The binder covered a largely hydrophobic face of the β-sheet in its target, a DUF503 domain-containing protein from Actinomycetota, along with nearby loop residues.

Target sequence: MFIGVARYEIFIPASGSLKDKRQVLRAISSAVRNKFNVAIAEVDYQDLWQRAAFGVSCVAESGGHCRRVLQEVEKAIARSSLDGAEIVGRSIEVLSFEDLEP

The starting design was a helical minibinder of 94 residues: GSDEEDEELKARAAEALRRYLEQVTVPDEDRETLREVVESAIGIAEAARGPLKTRILRIILMIIPILADPSERSEIKLEILKQVVEAAERLASQ

Its third helix laid I59, M62, I63 and I66 across the sheet, its fourth helix lay alongside, and E72, in the loop between them, formed a salt bridge with target R33. All structures and effects on binding described here were computed predictions, not measurements. Each variant made one replacement in the parent, the best design up to that point.

## Variant 1: P65H

P65H, in the binder's third helix, was expected to hurt binding greatly. The proline had rested against target V43, and with histidine the binder could not be placed reliably. A larger, polar ring may have fitted poorly beside that valine.

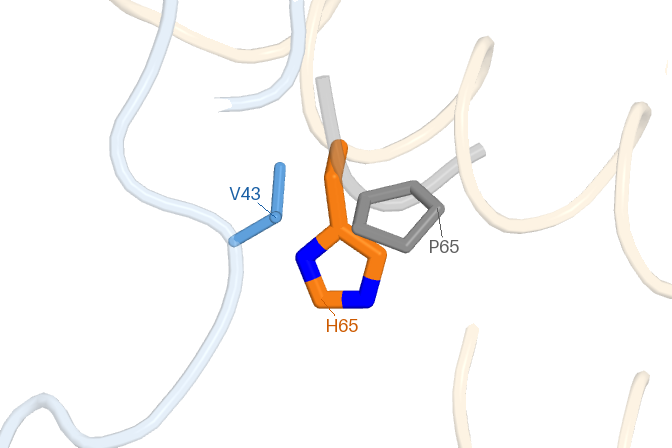
P65H beside target V43, with the old side chain in gray, the new one in orange and target residues in blue. The close-ups each come from a single predicted structure, whose polar contacts are dashed; the text counts only contacts that most of the models share.

## Variant 2: I59F

The replacement I59F, in the same helix, was expected to help. Isoleucine had touched target E93 and L95. Phenylalanine kept both and reached I3, V5 and F97, while binder M62 gained a contact with target S91. The broad ring probably covered this hydrophobic patch more fully. This variant became the parent.

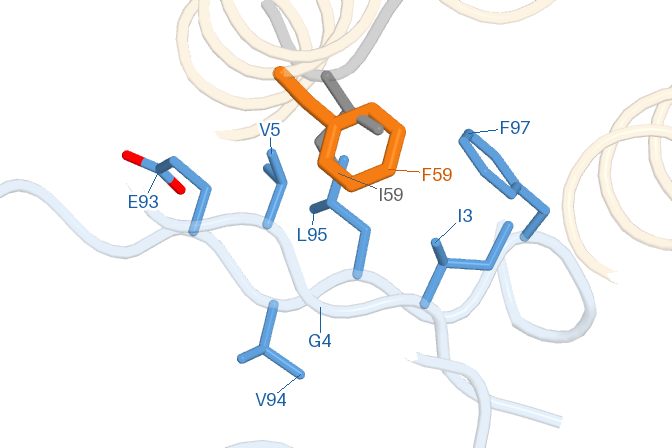
I59F among target I3, V5, E93, L95 and F97.

## Variant 3: P65L

With P65L, binding was expected to suffer badly. Leucine still met target V43, but binder M62 shifted onto V43 too and left target A6, S91 and E93. Together with the histidine result, this suggested that position 65 needed proline's compactness or its effect on the helix's shape.

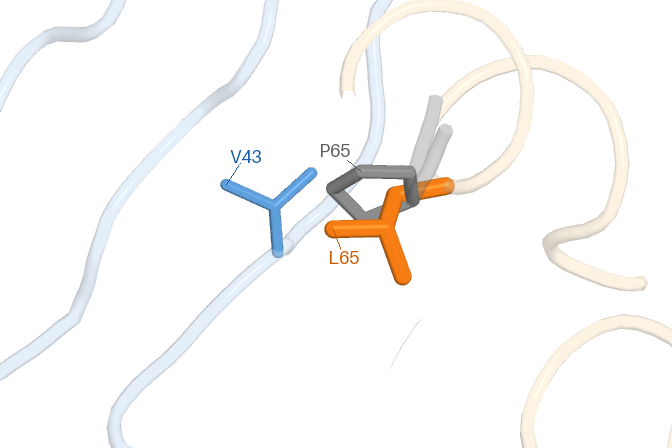
P65L beside target V43.

## Variant 4: I63L

I63L was expected to help binding. In the third helix, isoleucine had only grazed target I3, V5 and S57, whereas leucine settled against V5. Binder F59 also reached target V94, and binder E72 gained a hydrogen bond to the backbone of target I40. Moving the side chain's branch outward plausibly improved the fit at no extra size. L63 was carried forward with F59.

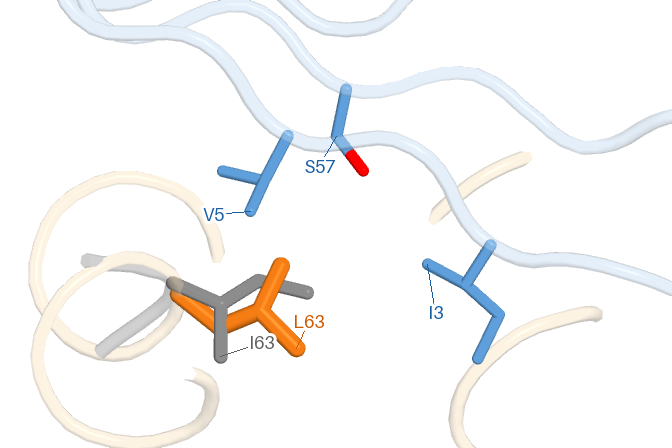
I63L with target I3, V5 and S57.

## Variant 5: I44N

In the second helix, I44N was expected to hurt severely. Isoleucine had leaned on target F97, but asparagine found no lasting partner on the target. Binder F59 and R90 lost their contacts with F97 too, and a new salt bridge from R90 to target E101 did not compensate. The aromatic ring seemed to need a nonpolar neighbor here.

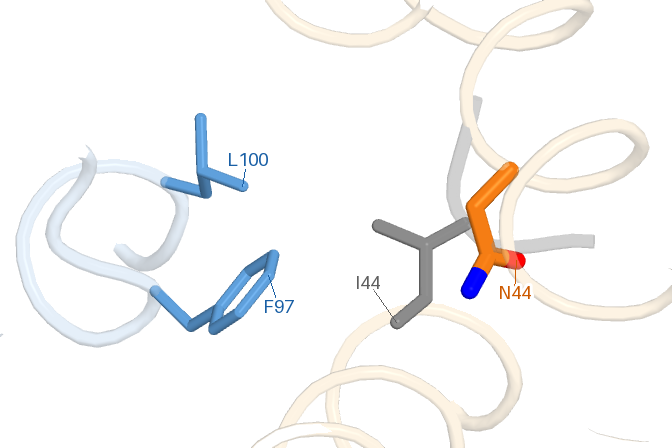
I44N near target F97 and L100.

## Variant 6: D30R

D30R, also in the second helix, was expected to hurt a great deal. The aspartate had made no stable contact with the target, yet the variant had no dependable binding position. The contacts did not explain this, though the charge reversal may have disturbed the binder itself.

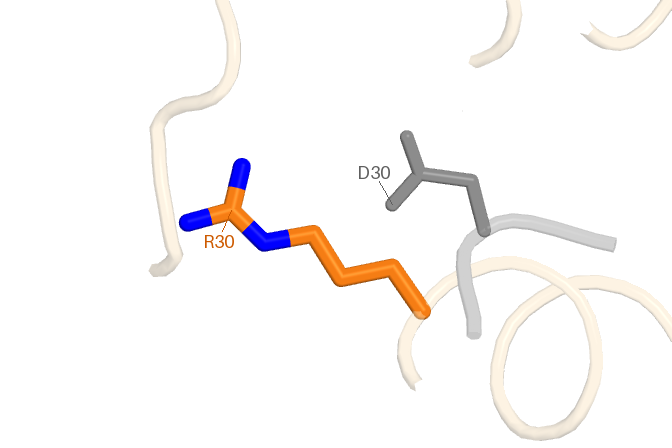
D30R laid onto the parent's pose, with no target residue close enough to draw.

## Variant 7: M62Y

The third-helix replacement M62Y was expected to hurt substantially. Methionine had lain against target V5, A6, S91 and E93. Tyrosine kept V5 and S91, hydrogen-bonded to the latter and reached R7, but gave up A6 and E93. Binder R58 gained a salt bridge with target E93, while binder F59 lost target V94. The new polar bonds apparently counted for less than the fit of a flexible methionine.

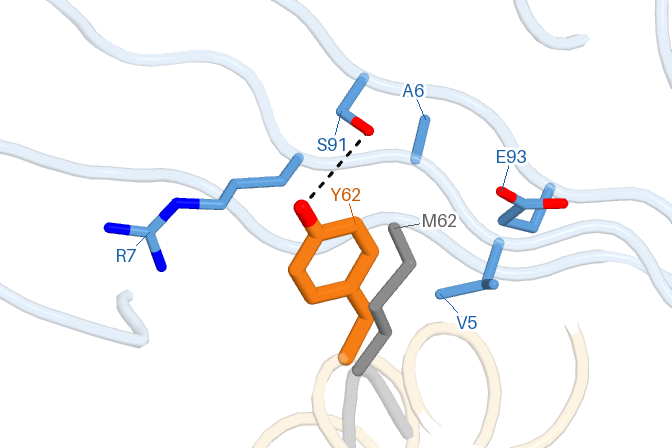
M62Y among target V5, A6, R7, S91 and E93.

## Variant 8: I66H

I66H was expected to hurt binding sharply. From the third helix, isoleucine had nestled against target A39, G55, V56 and S57, and with histidine no trustworthy complex emerged. These mostly small residues probably offered a shallow seat, poorly suited to burying a polar ring.

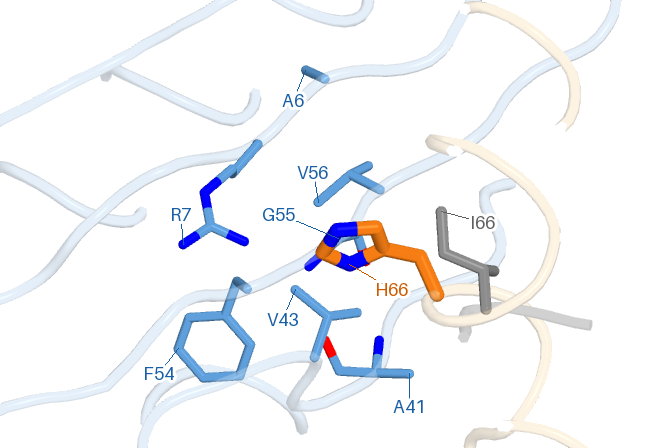
I66H laid onto the parent's pose, near target A41, V43, G55 and V56.

## Variant 9: I66R

At the same position, I66R was expected to hurt greatly. Isoleucine's close fit around target G55 and V56 again gave way to an uncertain placement. Arginine is long and costly to remove from water, so both results pointed toward a compact, nonpolar side chain.

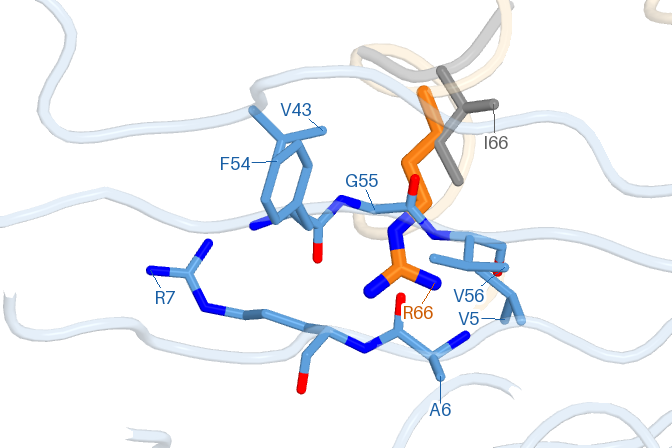
I66R laid onto the parent's pose, near target V5, R7, G55 and V56.

## Variant 10: F59Y

Adding a hydroxyl through F59Y was expected to hurt markedly. Tyrosine retained target E93 and L95 but lost the contacts that phenylalanine had made with I3, V5, V94 and F97. A buried hydroxyl needs room and a hydrogen-bond partner, and this patch may have offered neither.

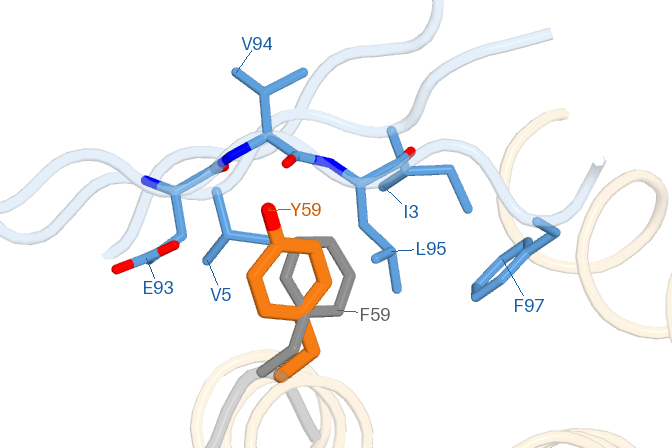
F59Y among target I3, V5, E93, V94, L95 and F97.

## Variant 11: I56L

I56L, in the third helix, was expected to hurt considerably. Both side chains touched target L100, but with leucine, binder F59 and R90 lost target F97, and binder I80 traded target I3 for S57. The same exchange had been favorable at position 63, suggesting that the better branching pattern depended on the local space.

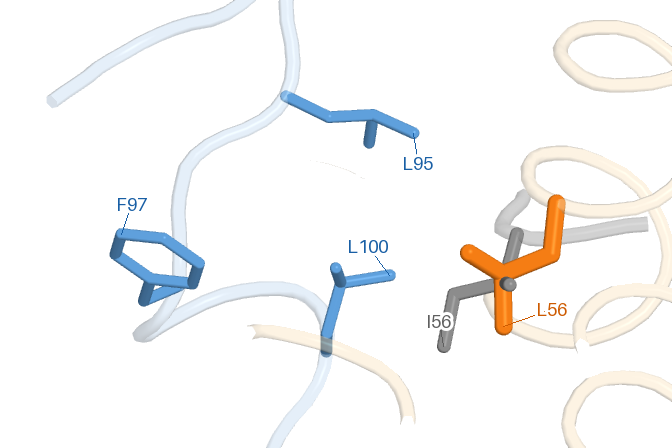
I56L with target L95, F97 and L100.

## Variant 12: A47S

In the second helix, A47S was expected to help. Alanine had just brushed target P102, and serine made no persistent contact with the target, so the contacts left the gain unexplained. S47 joined F59 and L63 in the parent.

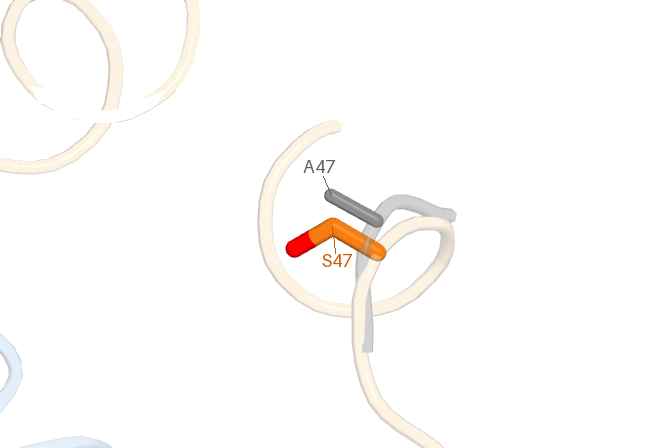
A47S, with no target residue close enough to draw.

## Variant 13: D30R

Repeated on the parent carrying S47, D30R was expected to hurt severely. As before, the aspartate had no regular partner on the target, and the arginine variant could not be positioned with confidence. No direct contact accounted for the result.

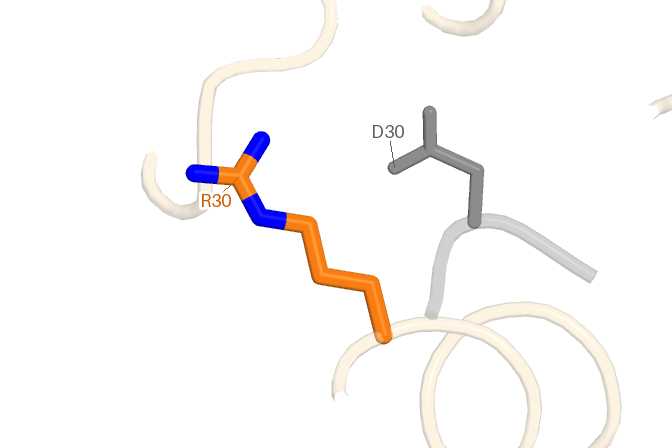
D30R laid onto the parent's pose, with no target residue within drawing range.

## Variant 14: I44N

I44N, made in this parent, was expected to hurt badly. Position 44 again lost target F97, as did binder F59 and V84. Binder I80 and Q83 picked up target V59, but that apparently could not replace the hydrophobic cluster around F97.

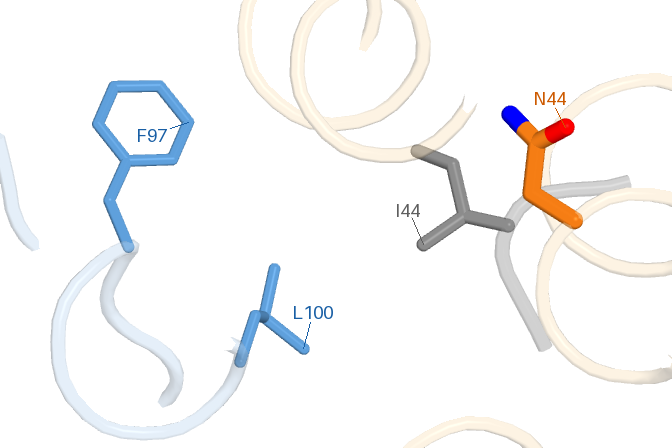
I44N beside target F97 and L100.

## Variant 15: E36R

The charge reversal E36R, in the second helix, was expected to hurt greatly. Neither side chain engaged the target consistently. Elsewhere, binder I44, L52 and I66 lost target F97, L100 and S57 respectively, while the fourth helix gained contacts around target V59. The effect was probably indirect, perhaps a shift in how the helices sat.

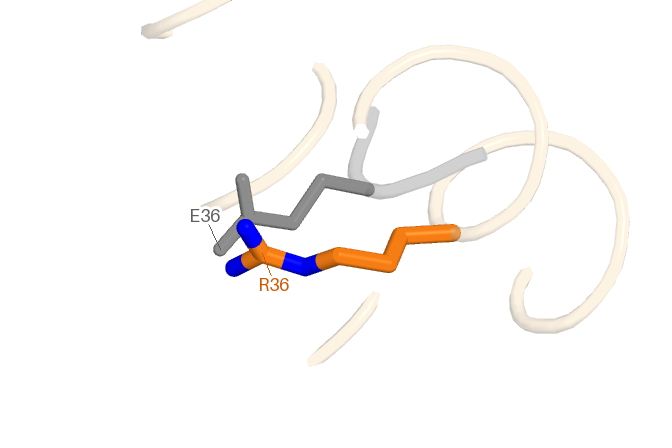
E36R, with no target residue near enough to show.

## Variant 16: I44S

With I44S, binding was expected to suffer heavily. Serine did not keep isoleucine's contact with target F97, and binder V84 lost that ring as well. Like asparagine, serine presumably lacked the hydrophobic bulk to support it.

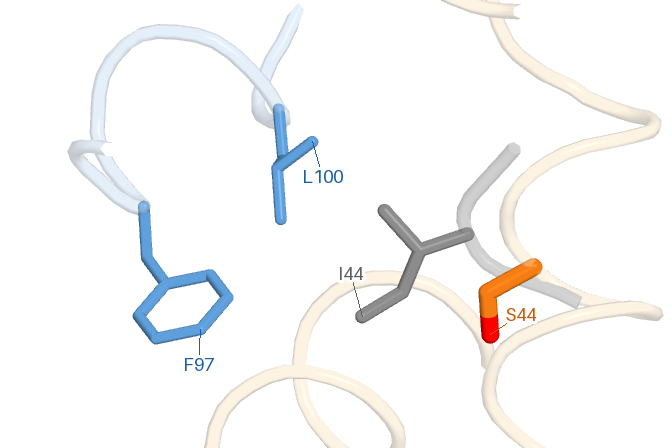
I44S near target F97 and L100.

## Variant 17: I56R

I56R was expected to hurt a great deal. Isoleucine had sat against target F97 and L100, and with arginine the binder's placement became unreliable. Charge likely suited these nonpolar neighbors poorly, although the leucine result implied that shape mattered too.

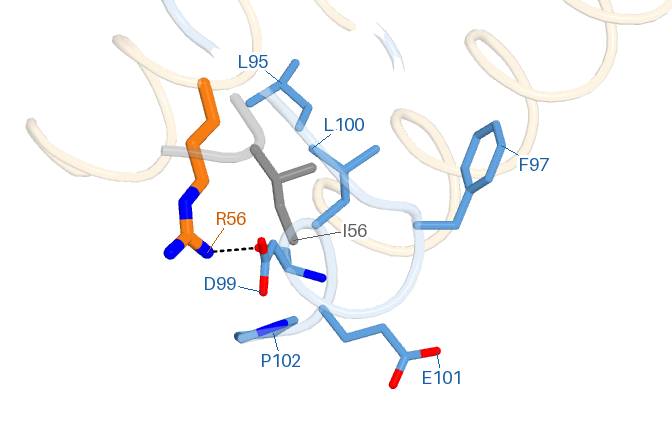
I56R laid onto the parent's pose, near target L95, F97, D99 and L100.

## The resulting design and its target

The best design combined I59F, I63L and A47S, and was predicted to bind far better than the starting design, with a confidently modelled interface.

Final sequence: GSDEEDEELKARAAEALRRYLEQVTVPDEDRETLREVVESAIGIAESARGPLKTRILRFILMLIPILADPSERSEIKLEILKQVVEAAERLASQ

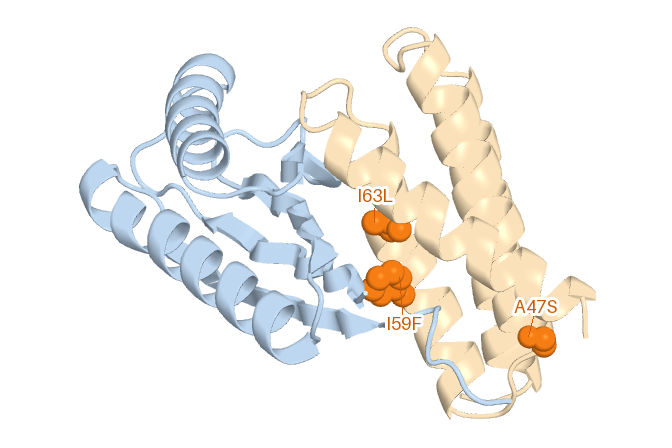
The final complex, with the target in pale blue, the binder in pale orange and the side chains changed by I59F, I63L and A47S as orange spheres.

The predictions favored a closely fitted, nonpolar third helix against the sheet. On the binder, that meant phenylalanine at 59 over target I3, V5, L95 and F97, flexible methionine at 62, leucine at 63 against target V5, proline at 65 beside target V43, and isoleucine at 66 over target G55 and V56. Isoleucines at binder positions 44 and 56 supported the target loop bearing F97 and L100, and the fourth helix extended the packing through I76, I80 and V84. Around this core, binder R55 and E72 formed salt bridges with target E93 and R33 respectively, though neither was varied. Serine was preferred to alanine at binder position 47, for no evident reason.

The predictions disfavored polar or charged side chains at the hydrophobic positions, even a single added hydroxyl at 59. They also argued against leucine at 56 or 65, and against replacing the binder's acidic D30 or E36 with arginine, although neither held a steady contact with the target.